# Side-chain requirements for an antibody Fv against a helix-turn-helix protein

A surface that mixes hydrocarbon with charge poses a chemical problem: a binder must cover the nonpolar groups without leaving nearby polar groups stripped of water and unpaired. The site examined here, on a helix-turn-helix protein from the Terrabacteria group, places leucine, isoleucine and tryptophan among glutamates and basic residues on a helix flanked by loops.

The target sequence, which may be one domain of the protein, is: MIKSEPRLWLIEKRGANNQQEVASKAGIDRSFYSQIENGSRNPSVNTAKKIAKALNFEWTLFFNQYGGDRQQ

The starting antibody Fv is: VH: EVQLVQSGAEVKKPGESLKISCKGSGYTFTQGLIGWVRQMPGKGLEWMGIISPEYSIARYSPSFQGQVTISADKSITTAYLQWSSLKASDTAMYYCARVDGPFGLDYWGQGTLVTVSS VL: DIVMTQTPLSSPVTLGQPASISCRSSQSLLDGFGSNLLSWLQQRPGQPPRLLIYDASKRFSGVPDRFSGSGAGTDFTLKISRVEAEDVGVYYCMQTLQFRRTFGGGTKVEIK

Co-folded model of the target and the binder:
Amino acid sequence: MIKSEPRLWLIEKRGANNQQEVASKAGIDRSFYSQIENGSRNPSVNTAKKIAKALNFEWTLFFNQYGGDRQQ
Amino acid sequence: EVQLVQSGAEVKKPGESLKISCKGSGYTFTQGLIGWVRQMPGKGLEWMGIISPEYSIARYSPSFQGQVTISADKSITTAYLQWSSLKASDTAMYYCARVDGPFGLDYWGQGTLVTVSS
Amino acid sequence: DIVMTQTPLSSPVTLGQPASISCRSSQSLLDGFGSNLLSWLQQRPGQPPRLLIYDASKRFSGVPDRFSGSGAGTDFTLKISRVEAEDVGVYYCMQTLQFRRTFGGGTKVEIK
């Protein structure tokens, strides 16, 4: 069973940009960006860096620093 | 112009349920998030939680997890904060605010005063 | 959680004089791109909060230039160069480095 959970922190980082704007800036397909944002796909490190550069945040947020942080 | 308009003040007794609303206008409601902030009488601001109206997925601060329900109906551009059983300690002002990009909490609702007393 | 500590709790100020509010965080708010993810909110009496400053030093739209933010890492300051009657209220710092926001305890600015 595939579990999918939208990345709320990424939706926040996207802000007023639509998904197509972010995908274009990151150099990836809009549908691929959408899957990453809605949680149905995980980005590679390279893809994470492209999105992070496009939205001006640290790519490590995809991997448990701040955005997905379940800070205990 | 961006506006968040909240439902009116409520006077309730302990044990009653309540659902208050926050209606957004002047922007694409599904772009961005809605946060809820509590302010107890004479006190500071407390982060309660957040919802993405686009995905109908909410996250809560630990002290509010299981205490309230945050929801949204994007078809009427409205977010909700809900209690199943109010306590006197729930007496407070409740604000919704838009969470958008680098700004964080850029636009705020006018607040909903909830008074819970027997 | 990142703890935000504000000083002073109350700042009575003569009209037209400067005011300065301090906020200290329990850990650095600097992100990997050189931005300090600290905001300042103003809450006038009987009103909701409003955003004044984001990213430690950037004024939000419509905020007068007498409001300025500075600082980095764990130490931040909000300054009002010339306090006006409309500046009475409570000022809060808020960190946005972690997804879950935390607020300072607030500083009341009042005219003496």

All structures and binding outcomes described here come from computational prediction, and none has been measured. Numbering runs sequentially along each chain and follows no antibody scheme. Antibody residues are labelled heavy or light. Each candidate is compared with the parent sequence, meaning the best design up to that point.

## 1. Light Q98→F

Light Q98, in CDR-L3, only grazes target Y66 and Q71. Phenylalanine here is predicted to be harmless, and the parent sequence is kept. The ring rests against target R70, as does light L97, while hydrogen bonds appear from heavy E54 to target Q19 and from the light T96 backbone to target Q71. These added contacts bring no predicted advantage.

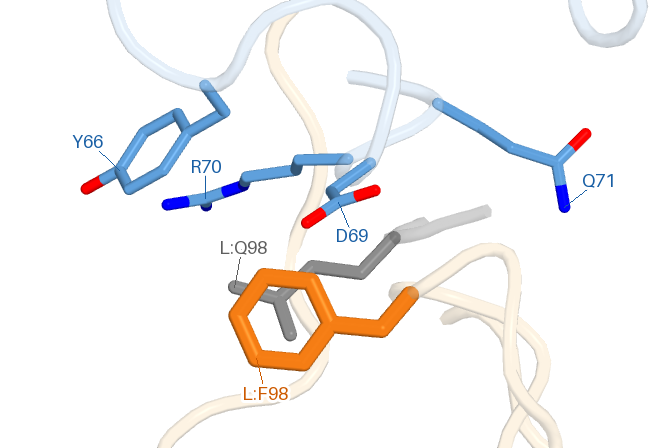
Light Q98→F is shown with target Y66, D69, R70 and Q71, with the old side chain gray, the new one orange and target residues blue. Dashes in these pictures mark polar contacts in a single prediction; the text follows the consensus of the predictions, so the two can differ.

## 2. Heavy S52→R + light R100→F

Heavy S52 in CDR-H2 lies at the edge of target L8 and I11, and light R100 in CDR-L3 brushes target Q71. The candidate is predicted to bind worse and is set aside. It has no reliably modelled complex. Arginine may crowd the nonpolar patch, but the effects of the two substitutions cannot be separated.

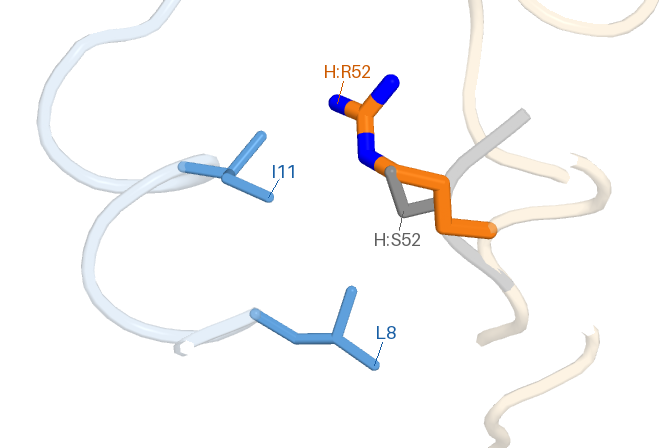
Heavy S52→R is shown with target L8 and I11.

## 3. Light L97→V

Light L97, in CDR-L3, makes no consistent contact with the target. Valine is predicted to be tolerated, leaving the parent sequence unchanged. The shorter side chain only just reaches target Q71, which suggests that the position contributes little to the interface.

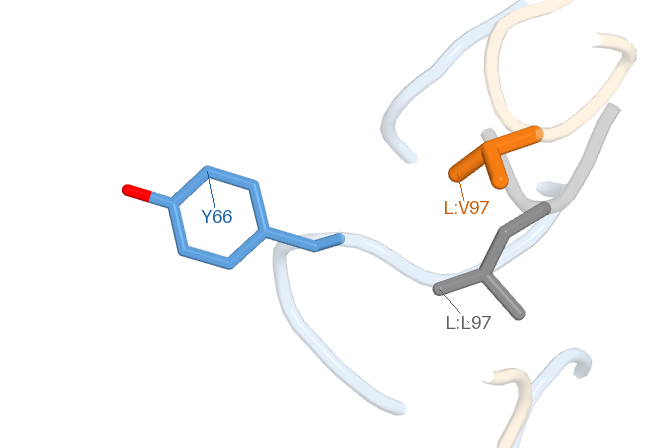
Light L97→V is shown with target Y66.

## 4. Light F99→L

The ring of light F99, also in CDR-L3, lies against L8 and W9 on the target helix. Leucine gives a predicted gain and enters the parent sequence. It keeps the contact with target L8 and now meets E12 in place of W9. A smaller, more flexible side chain may fit this stretch of helix more easily than a rigid ring.

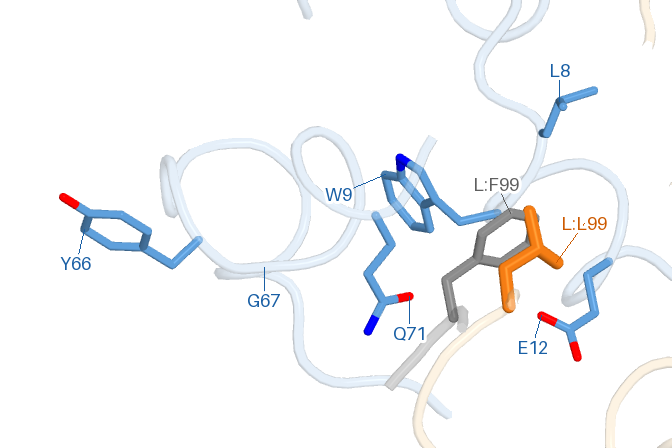
Light F99→L is shown with target L8, W9, E12, Y66, G67 and Q71.

## 5. Light L97→T

Light L97 still has no regular partner on the target. The small, polar threonine leaves predicted binding about the same and is not retained. It too makes no lasting contact, so the change in polarity probably has little to act on.

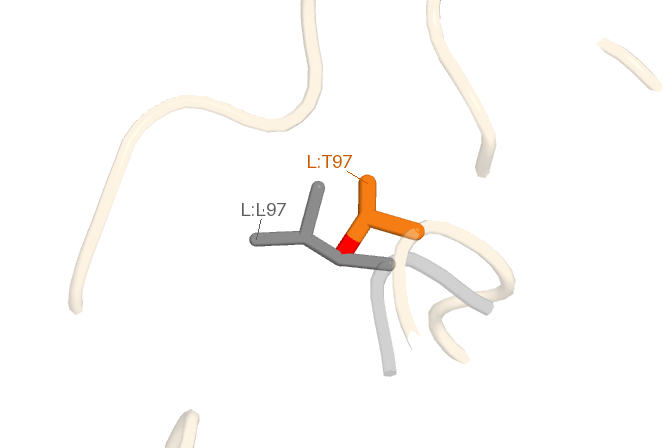
Light L97→T is shown, with no target residue near enough to draw.

## 6. Heavy L33→N

Heavy L33, in CDR-H1, sits against I11 and E12 on the target helix. Asparagine is predicted to be harmful, and leucine stays. The new contacts are uncertain because no dependable binding geometry emerges. Since the two side chains are broadly similar in size, the likely cost is placing a polar amide against the hydrocarbon of target I11.

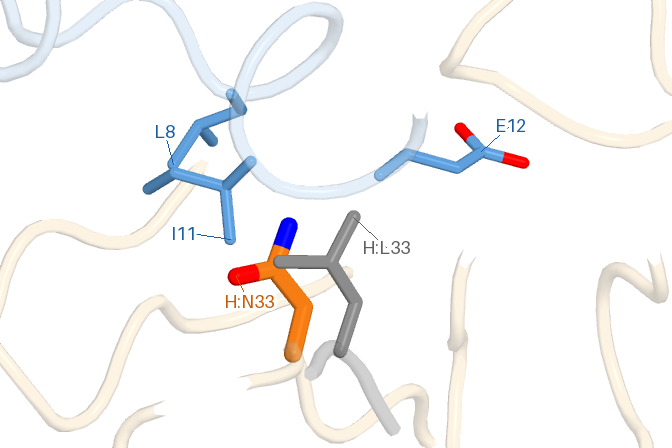
Heavy L33→N is shown with target L8, I11 and E12.

## 7. Heavy I57→L + light L97→F

Heavy I57 in CDR-H2 covers target E5, P6 and L8, whereas light L97 has no steady partner. Together the substitutions are predicted to be harmless, and neither is carried forward. Heavy L57 still contacts target P6 and L8, and light F97 stays unengaged. Exchanging one isomer for another apparently preserves enough of the packing.

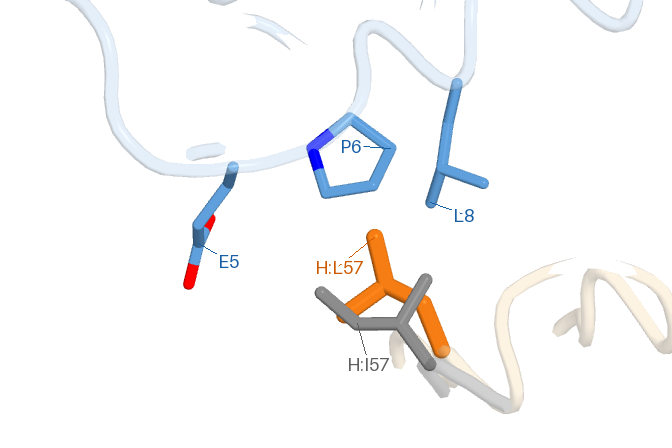
Heavy I57→L is shown with target E5, P6 and L8.

## 8. Heavy D100→Y + light L99→Y

Heavy D100 in CDR-H3 makes glancing contact with target E12, G15 and A16, while light L99 rests on target L8 and E12. The double-tyrosine candidate is a poorer predicted binder and is dropped. Its placement on the target is uncertain. Two large rings near target E12 could crowd the helix, although either alone might account for the loss.

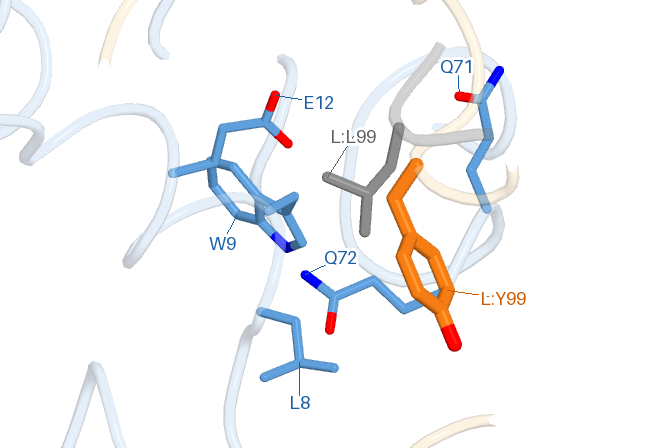
Light L99→Y is shown with target L8, W9, E12, Q71 and Q72.

## 9. Heavy L33→R

Arginine replaces the heavy-chain leucine that contacts target I11 and E12. The substitution is predicted to be severely damaging and is rejected. No trustworthy complex results. Pairing with target E12 might seem attractive, but light R101 already provides a salt bridge there in the starting design, and a long, charged side chain probably fits poorly against target I11.

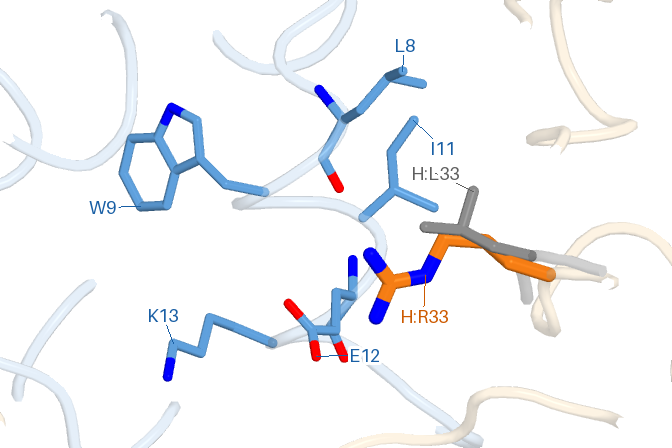
Heavy L33→R is laid onto the parent's pose, with target L8, W9, I11, E12 and K13.

## 10. Light G32→Y

Light G32, in CDR-L1, makes only marginal contact with target E58 in the parent sequence. Tyrosine is predicted to be tolerated, without benefit, so glycine remains. The ring lies against target E58. There appears to be room for bulk here, but covering a charged loop residue may offer little in return.

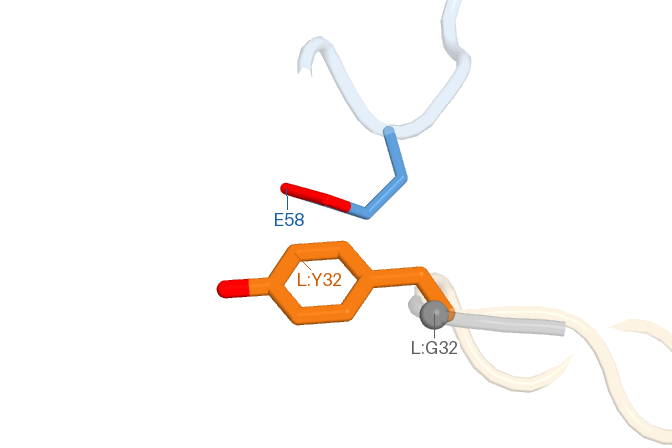
Light G32→Y is shown with target E58.

## 11. Heavy Y55→H

Heavy Y55, in CDR-H2, contacts target P6, I11 and N38 and forms a hydrogen bond with E37. Histidine brings a predicted loss and is not adopted. Its contacts cannot be assigned with confidence. The smaller, more polar ring probably cannot both cover the nonpolar residues and reach target E37 as tyrosine does.

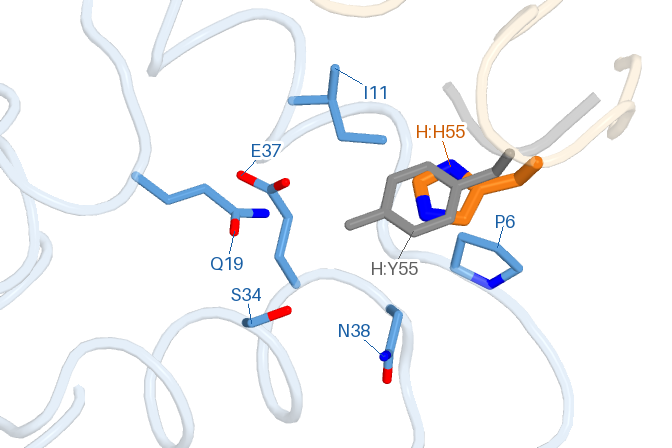
Heavy Y55→H is shown with target P6, I11, Q19, S34, E37 and N38.

## 12. Heavy R59→T

Heavy R59, in CDR-H2, forms a salt bridge with target E5 and leans on L8. With threonine, the antibody is predicted to bind far worse, so arginine is kept. No reliable bound arrangement is found. A short, neutral side chain cannot form the salt bridge and probably falls short of target L8, so both roles are likely lost at once.

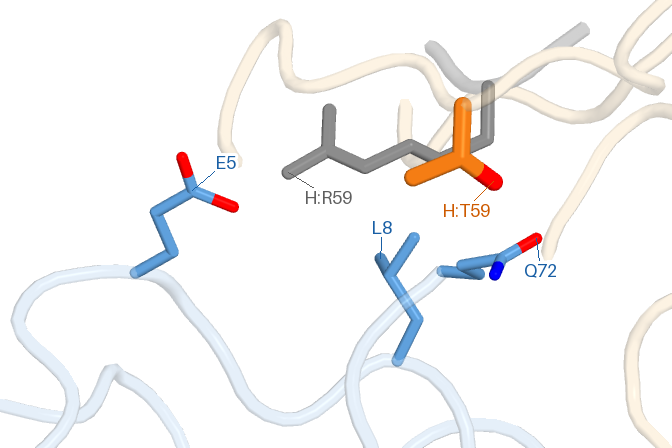
Heavy R59→T is shown with target E5, L8 and Q72.

## 13. Light F33→V

Light F33, in CDR-L1, lies across the target loop residues N56, F57 and E58. Valine produces a large predicted gain and joins the parent sequence. It touches the same residues, so the contacts alone do not explain the result. One possibility is that a compact, branched side chain lets the two loops meet with less strain.

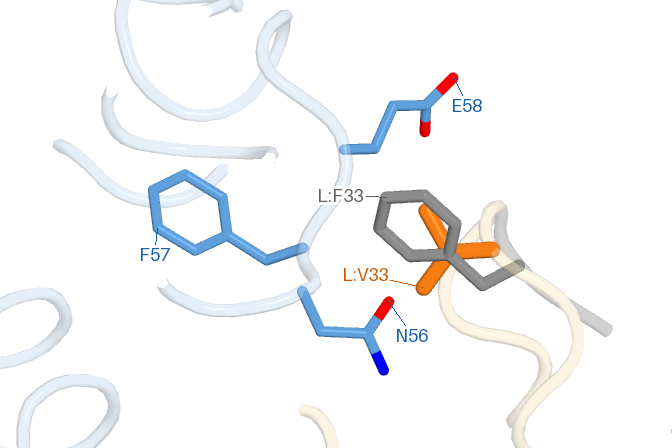
Light F33→V is shown with target N56, F57 and E58.

## 14. Heavy L33→Q

In the updated parent sequence, heavy L33 still rests on target I11 and E12. Glutamine is predicted to be harmful and is discarded. It contacts target I11 and forms a hydrogen bond to the backbone of L8, while light L99 loses contact with target E12. Taken with asparagine and arginine, this suggests a need for nonpolar packing that a new hydrogen bond does not replace.

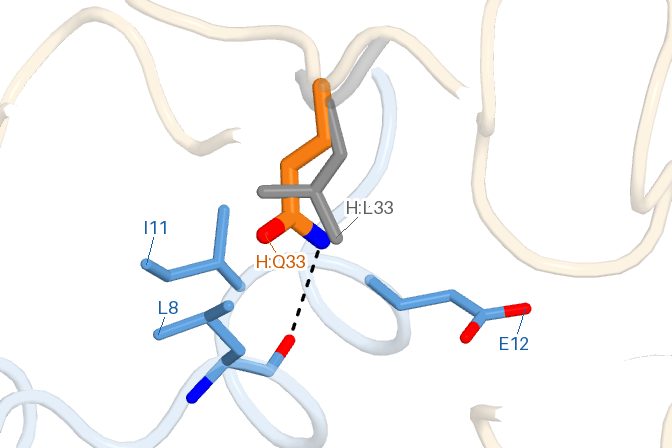
Heavy L33→Q is shown with target L8, I11 and E12.

## 15. Heavy D100→V

Heavy D100 now lies against target G15 and forms a hydrogen bond to the backbone of A16. Valine is predicted to be advantageous and is carried forward. It keeps the contact with target G15 but gives up the hydrogen bond, and both heavy L33 and light L99 lose contact with target E12. These losses do not explain a gain. Removing a negative charge near target E12 may help, as may the lower cost of shedding water from valine.

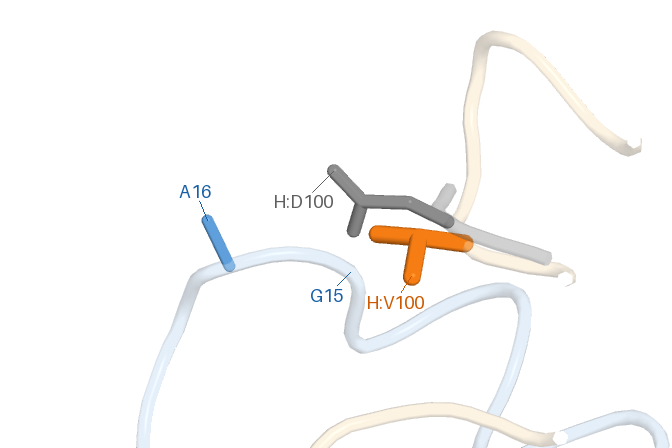
Heavy D100→V is shown with target G15 and A16.

## 16. Heavy G32→Y + heavy I57→S

Heavy G32 in CDR-H1 scarcely reaches target I11, and heavy I57 now contacts only target P6. This candidate is a better predicted binder and becomes the parent sequence. Heavy Y32 rests on target A16, and heavy S57 keeps the P6 contact. Heavy Q31 gains a backbone hydrogen bond to target R14, heavy L33 regains target E12, and light L99 reaches target W9. The tyrosine may help seat CDR-H1, but neither substitution can be credited alone.

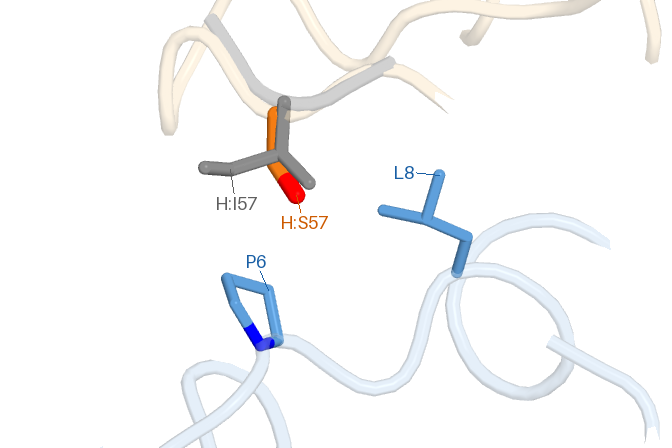
Heavy I57→S is shown with target P6 and L8.

## 17. Light L99→N

Light L99 contacts target L8, W9 and E12 in the parent sequence. Asparagine is predicted to be tolerated but offers no gain, and leucine is retained. Light N99 touches only target W9. The earlier advantage of leucine over phenylalanine may therefore owe more to smaller size than to nonpolar contact.

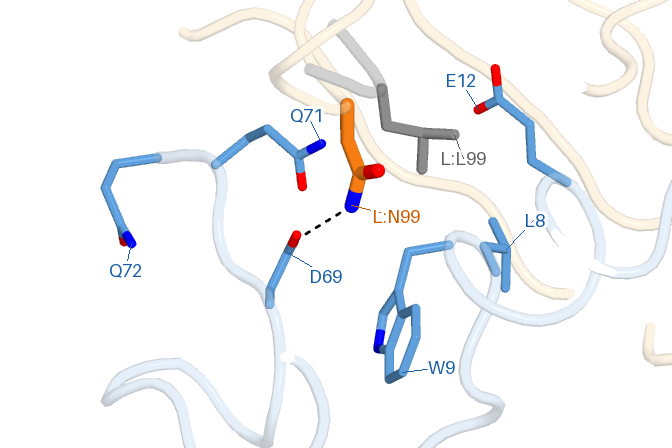
Light L99→N is shown with target L8, W9, E12, D69, Q71 and Q72.

## The best design and what the target favors

The best design is candidate 16, which carries heavy G32→Y + heavy I57→S + heavy D100→V + light F33→V + light F99→L. It is predicted to bind far better than the starting Fv, and its interface is modelled with confidence.

Its sequence is: VH: EVQLVQSGAEVKKPGESLKISCKGSGYTFTQYLIGWVRQMPGKGLEWMGIISPEYSSARYSPSFQGQVTISADKSITTAYLQWSSLKASDTAMYYCARVVGPFGLDYWGQGTLVTVSS VL: DIVMTQTPLSSPVTLGQPASISCRSSQSLLDGVGSNLLSWLQQRPGQPPRLLIYDASKRFSGVPDRFSGSGAGTDFTLKISRVEAEDVGVYYCMQTLQLRRTFGGGTKVEIK

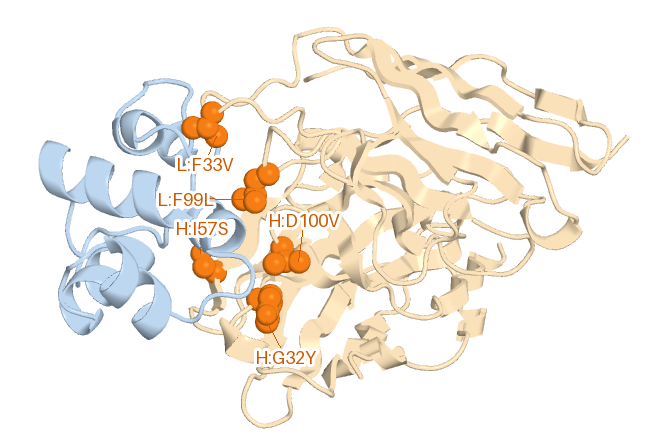
The whole complex is shown with the target pale blue, the antibody pale orange and side chains that differ from the start as orange spheres.

The predictions favor a heavy-chain core that matches the mixed chemistry of the site. Nonpolar heavy L33 covers target L8, I11 and E12. Heavy Y55 sets a ring against target P6 and I11 while forming hydrogen bonds with Q19 and E37, and heavy R59 supplies a long, positive side chain for target E5. Every substitution tried at these positions is a predicted loss. Target E12 also forms a salt bridge with light R101 and a backbone hydrogen bond with heavy G101, although no candidate tests either position.

Around this core, the predictions mostly favor compact side chains: valine at light 33 against target N56 to E58, valine over aspartate at heavy 100 beside target G15, and a medium-sized residue such as leucine or asparagine at light 99. Tyrosine at heavy 32 and serine at heavy 57 are supported only as a pair. Light 32, 97 and 98 accept the substitutions tried without predicted benefit.

The predictions argue against polar or charged residues at heavy 33, shorter replacements such as histidine at heavy 55 and threonine at heavy 59, and bulky rings at light 33 and 99. They also give little reason to pursue extra contacts for their own sake, since at this site the size and polarity of a side chain appear to matter more than how many residues it touches.